The starting design was a 70-residue minibinder of three helices, set against an HTH MarR-type domain-containing protein from Negativicutes.

Target sequence: MHHSKVDLSSLQIHALETLRGEKIVTMTVLANELRMPKTQTTRIVDKLVSRKLVQREYDSTDRRIIKVSLTEAGLELLNFVVNDAIEILADKLKSLDEKDLSVLSSTATRMIEVVKALPL

Starting binder: MELTPEERLIAEVLEQAKGFPGADIARRAFERYVELNRSPEPDPRRKYYQVAAKVVIVAGLLYVVWHRLQ

Predicted complex (target, then binder):
């Protein structure tokens, strides 16, 4: 199989997801969004760049400003991770009878309704 | 694209959760869920993927809630 297991930490995945949502940001903005120190954020970005999942660009007007964004490979990896989790879980759910599957489905929807009511 | 009432509920919650860890996982699972709901071909396995996607949405949202409590 061409796809092997993704060897990424939860923080690395969170950084990739943040970049997907924000598109292109400075290192300072990214650190703020991740709620991490800039030094830790730099180390995470370094690892992601080395894996070609993230890219750096210098600002056209001030070359001291470094912006970061997802590569196409980074976006594809995020899609794969979630789709893979869905596939694995779907395979496990095949062991449920129809009634239990229906209960799980409706319970999931009710949990989402409860989260809507929470102050986030 | 017109969303079903359930899809609209989920989209609203995802917007509220935006910017926290787990939110993008939940949103991507939601995009897959919508895609599965729109699939034109009959597939007896689709129901398992639809439920799995919803569970992943919940997991992502619960991660948002847990991180918010930190």
């Amino acid at each position: 199989m061409h796809h092997s297991k993704v060897d990424l930490s939860s923080l690395q995945i969170h950084a990739l997801e943040t970049l997907r949502g924000e598109k292109i940001v400075t290192m300072t903005v990214l650190a703020n969004e991740l709620r991490m120190p800039k030094t830790q954020t730099t180390r995470i970005v370094d690892k992601l760049v080395s894996r070609k999942l993230v890219q750096r660009e210098y600002d056209s007007t001030d070359r001291r400003i470094i912006k970061v964004s997802l590569t196409e490979a980074g976006l594809e990896l995020l899609n794969f991770v979630v789709n893979d989790a869905i596939e694995i879980l779907a395979d496990k759910l095949k062991s449920l009878d129809e009634k239990d599957l229906s209960v799980l489905s409706s319970t999931a929807t009710r949990m989402i309704e409860v989260v809507k009511a929470l102050p986030l | 694209m017109e969303l079903t009432p359930e899809e609209r509920l989920i989209a609203e919650v995802l917007e509220q959760a935006k910017g926290f860890p787990g939110a993008d996982i939940a949103r991507r699972a939601f995009e897959r869920y919508v895609e599965l709901n729109r699939s034109p071909e009959p597939d007896p396995r689709r129901k398992y993927y639809q439920v799995a996607a919803k569970v992943v949405i919940v997991a992502g949202l619960l991660y948002v809630v847990w991180h918010r409590l930190q």

The binder's third helix ran along a largely nonpolar stretch of the target, from Ile86 to Leu120. Its first helix lay against target Ile112 and Lys116, and its second faced target Glu17, Arg20 and Val82. All structures and binding effects here were model predictions, and experiments might show otherwise. Each round mutated the incumbent, the best binder up to that point.

Round one combined Lys47 to Phe with Val58 to Lys in the third helix. Lys47 had formed a salt bridge with target Glu98, and Val58 had rested against target Ala108, Met111 and Ile112. The predicted verdict was a loss. Phe47 gave up the bridge, while Lys58 placed a charge among the same nonpolar neighbours. Either could have been responsible.

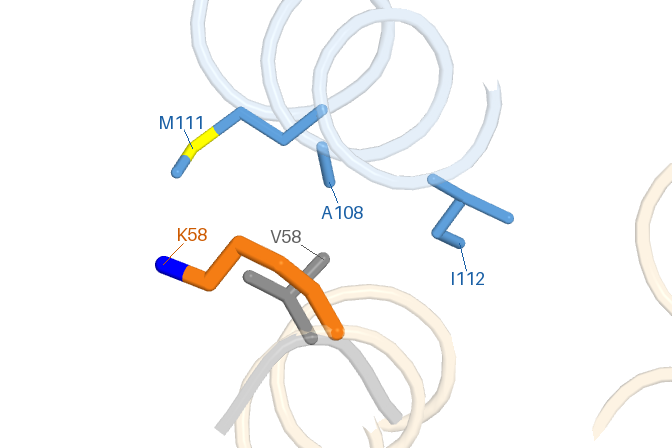
Val58 to Lys beside target Ala108, Met111 and Ile112, with the old side chain gray, the new one orange and target residues blue. Each close-up shows one of several predicted models, with close polar atoms joined by dashes; the description keeps to bonds found in a majority of the models.

Round two tried Ala17 to Leu in the first helix, where alanine had grazed target Leu120. With leucine installed, the design was modelled as a roughly equivalent binder. Leu17 met Leu120 more fully, but contacts with target Val115 and Arg35 lapsed elsewhere, perhaps cancelling the benefit.

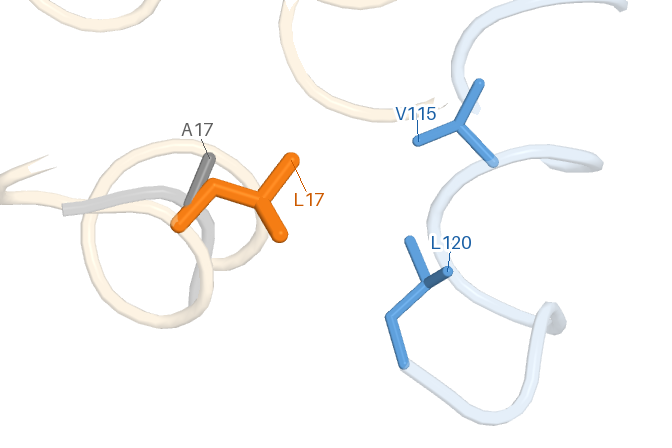
Ala17 to Leu near target Val115 and Leu120, with the old binder laid onto the new pose.

In round three, Ala29 to Ser altered a second-helix residue at the fringe of target Val82 and Ile86. The predicted affinity about equalled the incumbent's. Serine remained just as peripheral, so its hydroxyl probably mattered little.

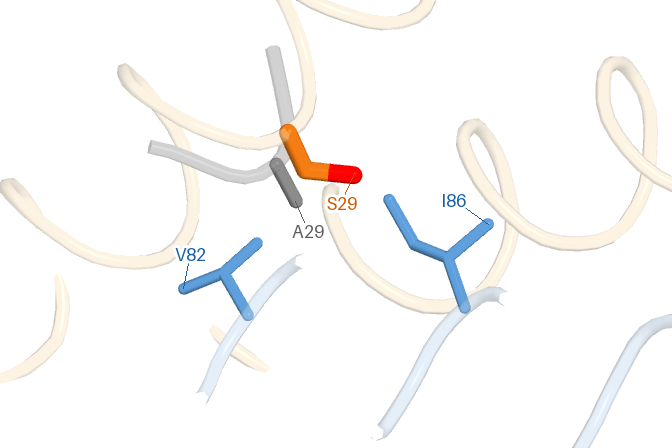
Ala29 to Ser near target Val82 and Ile86.

Round four took Phe20 to Leu, replacing a loop ring that had leaned on target Arg35. The computed verdict was neutral. Leucine left Arg35 and only brushed target Leu120, suggesting that the ring's contact was dispensable.

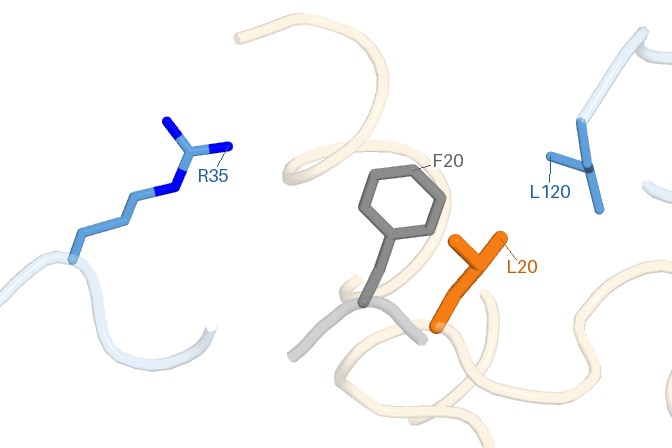
Phe20 to Leu with target Arg35 and Leu120.

Round five, Leu62 to Val, shortened a third-helix side chain lying against target Met111. With valine in place, binding was expected to be much the same. Valine scarcely reached the methionine, so this contact apparently contributed little.

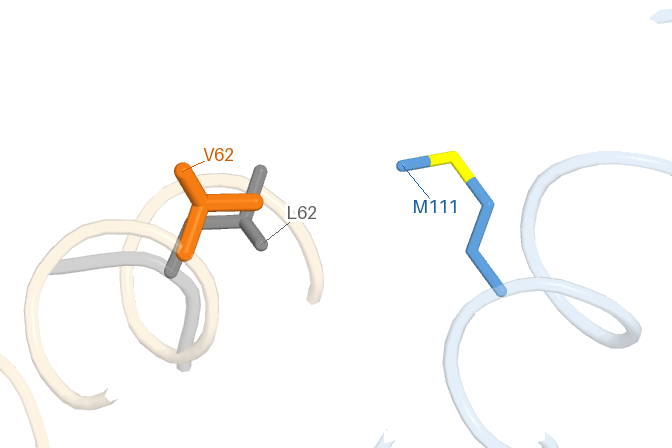
Leu62 to Val beside target Met111.

Round six made Arg68 to Glu near the binder's end, where arginine had hydrogen-bonded to the backbone of target Leu120. The modelled affinity stayed level with the incumbent's. Glutamate lost the bond and merely skirted target Arg35 and Leu120. A bond between chain ends may have been too mobile to count for much.

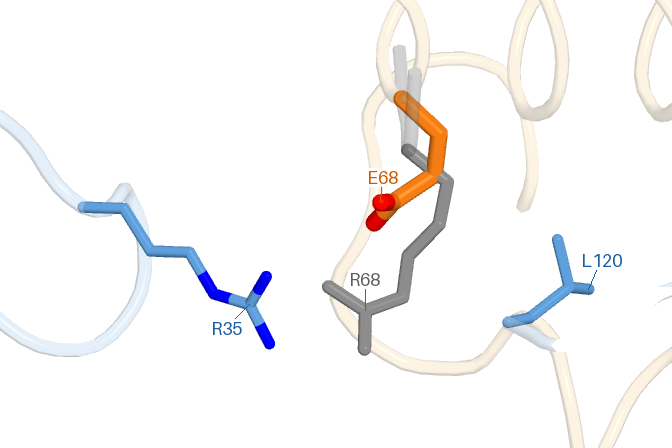
Arg68 to Glu with target Arg35 and Leu120.

Round seven paired Pro21 to Leu with Lys54 to Glu. The loop proline had touched target His14, and the third-helix lysine had hydrogen-bonded to target Ser105 and Thr109. The predicted verdict was a large loss. Leu21 found no stable partner, Glu54 made none of the lysine's bonds, and the binder shifted, losing the bond from its Glu6 to Thr109. A carboxylate cannot replace lysine as a hydrogen-bond donor, but removing proline might also have loosened the loop.

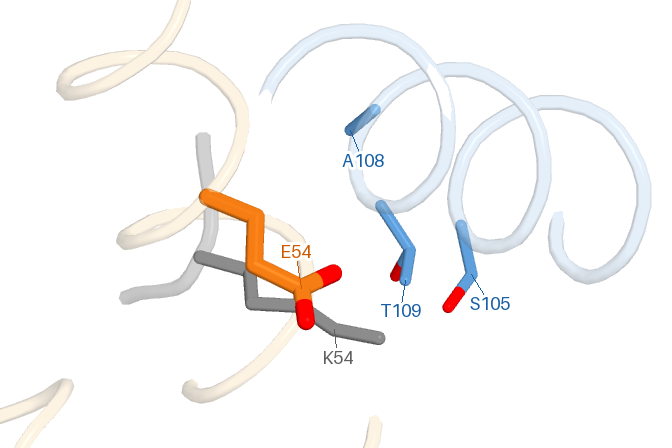
Lys54 to Glu facing target Ser105, Ala108 and Thr109.

Round eight tested Arg28 to Ile in the second helix. The arginine had hydrogen-bonded to target Asn79 and touched Val82, while sitting near the like charge of target Arg20. With isoleucine installed, the design was predicted to be a superior binder, and it became the incumbent. Ile28 nestled against target Arg20, Leu78, Asn79 and Val82, and binder Asp24 now engaged Arg20 and the backbone of target Gly21. Relief of repulsion and added nonpolar contact probably outweighed the lost hydrogen bond.

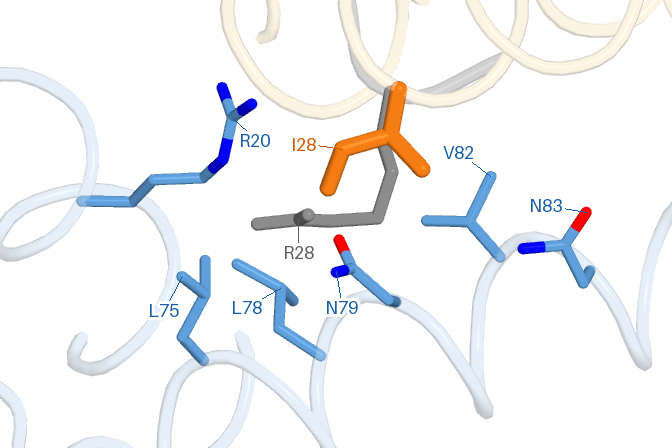
Arg28 to Ile among target Arg20, Leu78, Asn79 and Val82.

In round nine, Val13 to Ala trimmed a first-helix residue touching target Ile112, Val115 and Lys116. The computed affinity roughly matched the incumbent's. Alanine kept only Lys116, but binder Ile57 reached Ile112, possibly compensating.

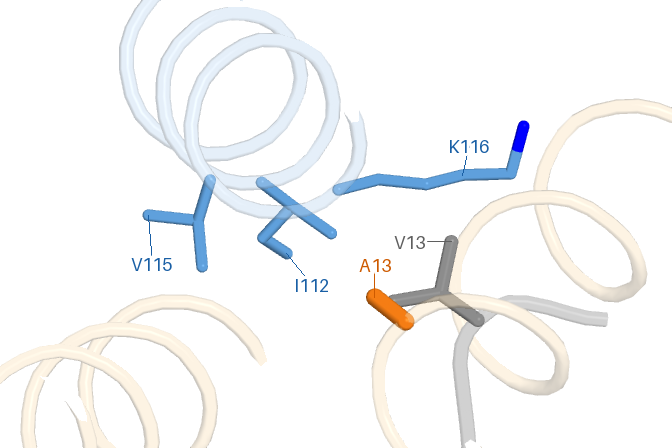
Val13 to Ala beside target Ile112, Val115 and Lys116.

Round ten joined Leu62 to Ile with Tyr63 to Arg in the third helix. Leucine had contacted target Met111, and tyrosine had just reached target His14. The modelled verdict was neutral. Ile62 drew back from Met111, while Arg63 formed a salt bridge with target Glu17. Such a bridge may only have repaid the cost of stripping water from its charges.

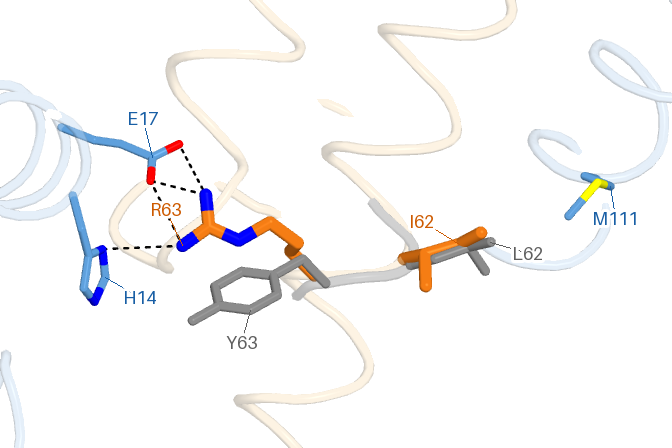
Tyr63 to Arg and Leu62 to Ile with target His14, Glu17 and Met111.

Round eleven made Ala52 to Glu, where the third helix met target Ile86, Leu89 and Ala90. With glutamate there, the design was predicted to be an inferior binder. Glu52 kept the same neighbours, none offering a countercharge, so the site seemed to suit a small nonpolar group better.

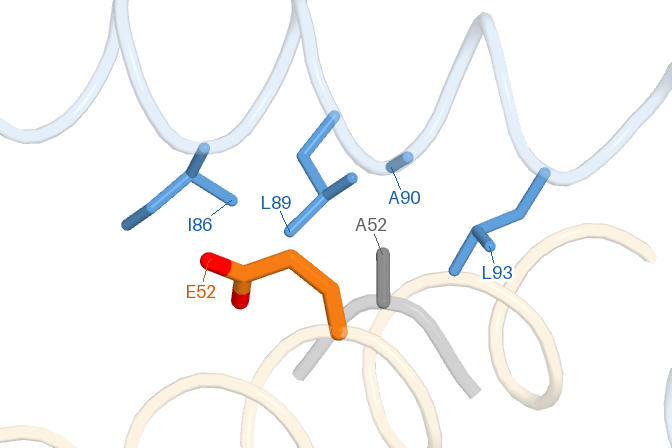
Ala52 to Glu against target Ile86, Leu89, Ala90 and Leu93.

Round twelve brought Asp24 to Glu and Arg32 to Gln into the second helix. Aspartate had bridged to target Arg20 and bonded to the Gly21 backbone, and arginine had lain against target Ile86. The predicted affinity exceeded the incumbent's, and both mutations were kept. Glu24 retained the salt bridge, touched Gly21 and made a backbone hydrogen bond with target Glu17, as did binder Ile25. Gln32 still met Ile86. The helix may have seated better against Glu17, though neither mutation was tested alone.

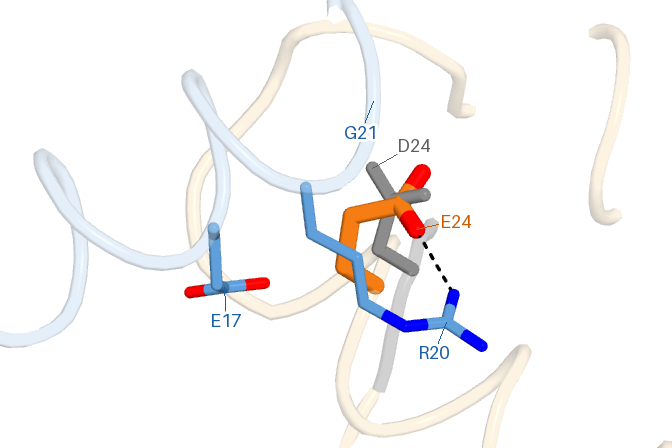
Asp24 to Glu with target Glu17, Arg20 and Gly21.

Round thirteen combined Val13 to Leu with Ile28 to Arg. Valine had touched target Ile112, Val115 and Lys116, and isoleucine target Arg20, Leu78 and Val82. The computed verdict was a loss. Leu13 preserved its contacts, whereas Arg28 left Arg20 and Leu78 and hydrogen-bonded to target Asn83. Round eight pointed to arginine as the likelier cause, without clearing leucine.

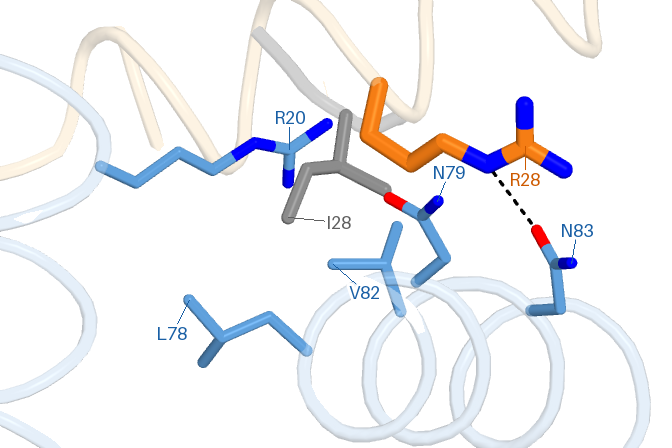
Ile28 to Arg among target Arg20, Leu78, Asn79, Val82 and Asn83.

Round fourteen tried Ile25 to Leu and Val65 to Leu. In the second helix, Ile25 had contacted target Glu17 and Val82; in the third, Val65 had contacted target Val115 and Leu118. With both leucines installed, the design was modelled as a superior binder and took over as incumbent. Leu25 kept the same partners, Leu65 kept only Leu118, and binder Gln32 gained target Asn83. These contacts did not clearly explain the improvement.

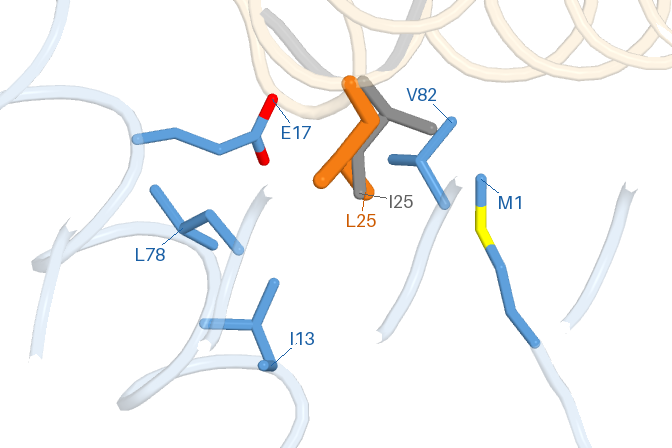
Ile25 to Leu near target Ile13, Glu17, Leu78 and Val82.

Round fifteen paired Leu25 to Phe, beside target Glu17 and Val82, with Ala52 to Gln, beside target Ile86, Leu89 and Ala90. The expected affinity trailed the incumbent's by a wide margin. Phe25 added target Val81 and Gln52 added target Leu93, but binder Tyr48 and Val55 lost Ala90 and Leu89, respectively. Crowding at position 52 would fit round eleven, although the ring could have shared the blame.

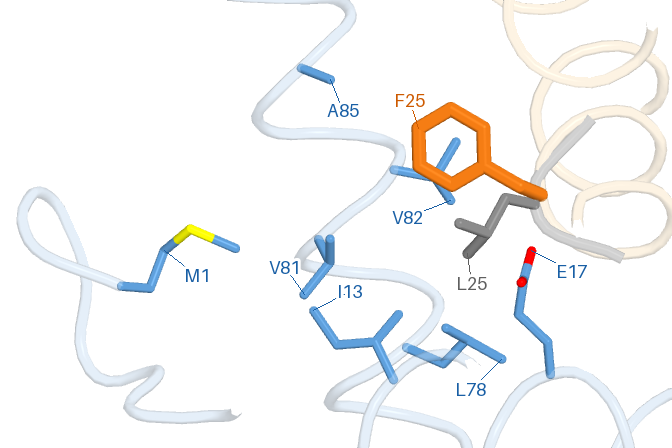
Leu25 to Phe near target Glu17, Val81, Val82 and Ala85.

Round sixteen made Glu6 to Asp and Arg68 to Gln at opposite ends of the binder. The old residues had hydrogen-bonded to target Thr109 and the Leu120 backbone, respectively. The predicted verdict was neutral. Asp6 kept its bond and Gln68 did not, again suggesting that Arg68 was replaceable.

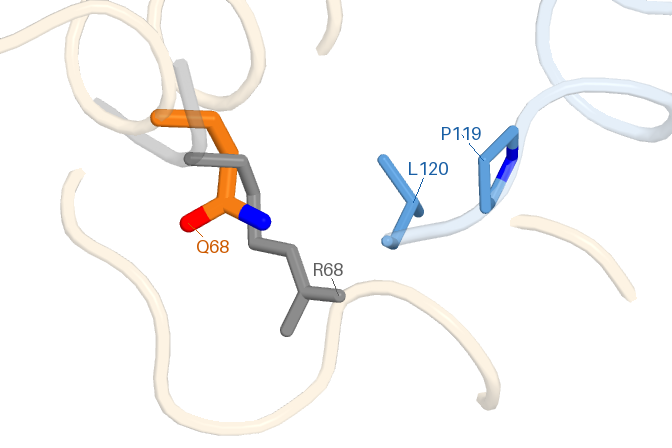
Arg68 to Gln beside target Pro119 and Leu120.

In round seventeen, Val55 to Ile enlarged a third-helix residue resting on target Leu89 and Leu104. With isoleucine in place, the design was computed to be a comparable binder. The partners were unchanged, so the extra carbon seemed to fit without adding much.

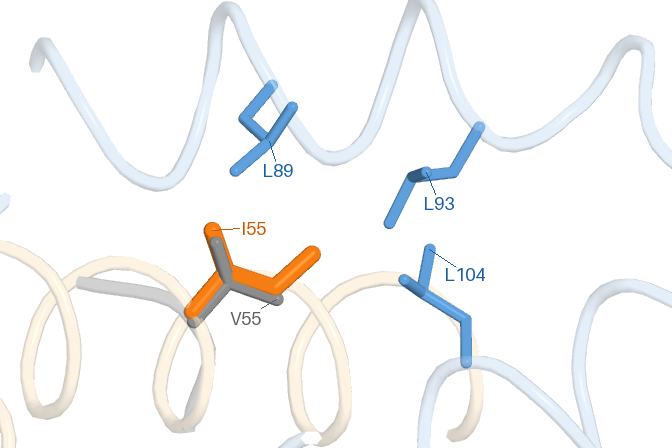
Val55 to Ile against target Leu89, Leu93 and Leu104.

Round eighteen combined Gln16 to Lys with Gln32 to Arg. Gln16, in the first helix, had brushed target Lys116 and Leu120, while Gln32 had touched target Asn83 and Ile86. The predicted affinity about equalled that of the incumbent, which stayed. Lys16 bonded to the backbone of target Lys116, and Arg32 kept only Ile86. This hinted that Glu24 had mattered more in round twelve, unless Lys16 masked a cost here.

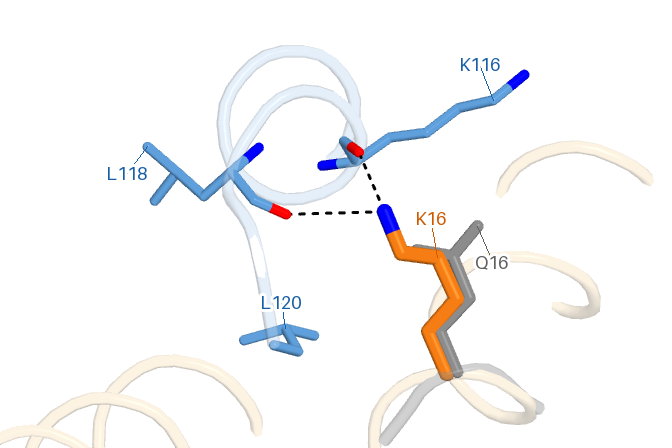
Gln16 to Lys near target Lys116, Leu118 and Leu120.

The best design overall came from round fourteen and carried Asp24 to Glu, Ile25 to Leu, Arg28 to Ile, Arg32 to Gln and Val65 to Leu. It was predicted to bind far better than the start, with a confidently modelled interface.

Final binder: MELTPEERLIAEVLEQAKGFPGAELARIAFEQYVELNRSPEPDPRRKYYQVAAKVVIVAGLLYVLWHRLQ

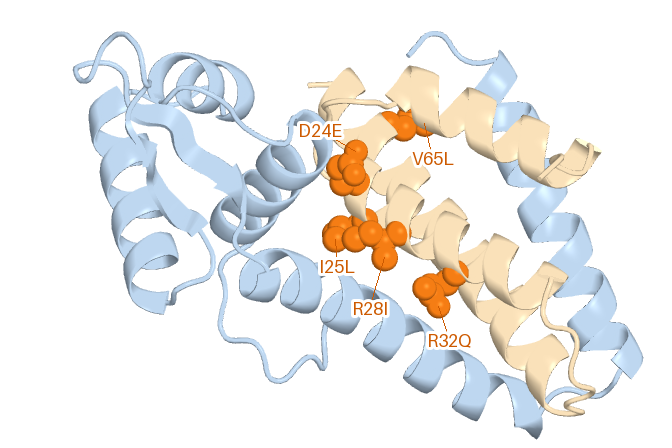
The final complex, with the target pale blue, the binder pale orange and side chains that differ from the start as orange spheres.

The predictions favored a binder whose third helix laid Tyr48, Val51, Ala52, Val55 and Val58 along the target's nonpolar face, with Leu9 and Ile10 of its first helix covering target Ile112. Alongside, binder Lys47 paired with target Glu98, and Lys54 donated hydrogen bonds to target Ser105 and Thr109. In the second helix, they favored nonpolar isoleucine at 28, the only gain traced to a single mutation. The best design also held acidic residues at 24 and 31 opposite target Arg20, backbone bonds from positions 22 to 25 with target Glu17, and leucines at 25 and 65.

The clearest things to avoid were arginine at binder position 28 and glutamate in place of the small Ala52. Added bulk at 25 and 52, a charge at 58, and replacement of Pro21, Lys47 or Lys54 were also disfavored, though only in paired mutations. The substitutions tried at 16, 17, 20, 29, 62, 63 and 68 left predicted binding about the same, even when they added a contact.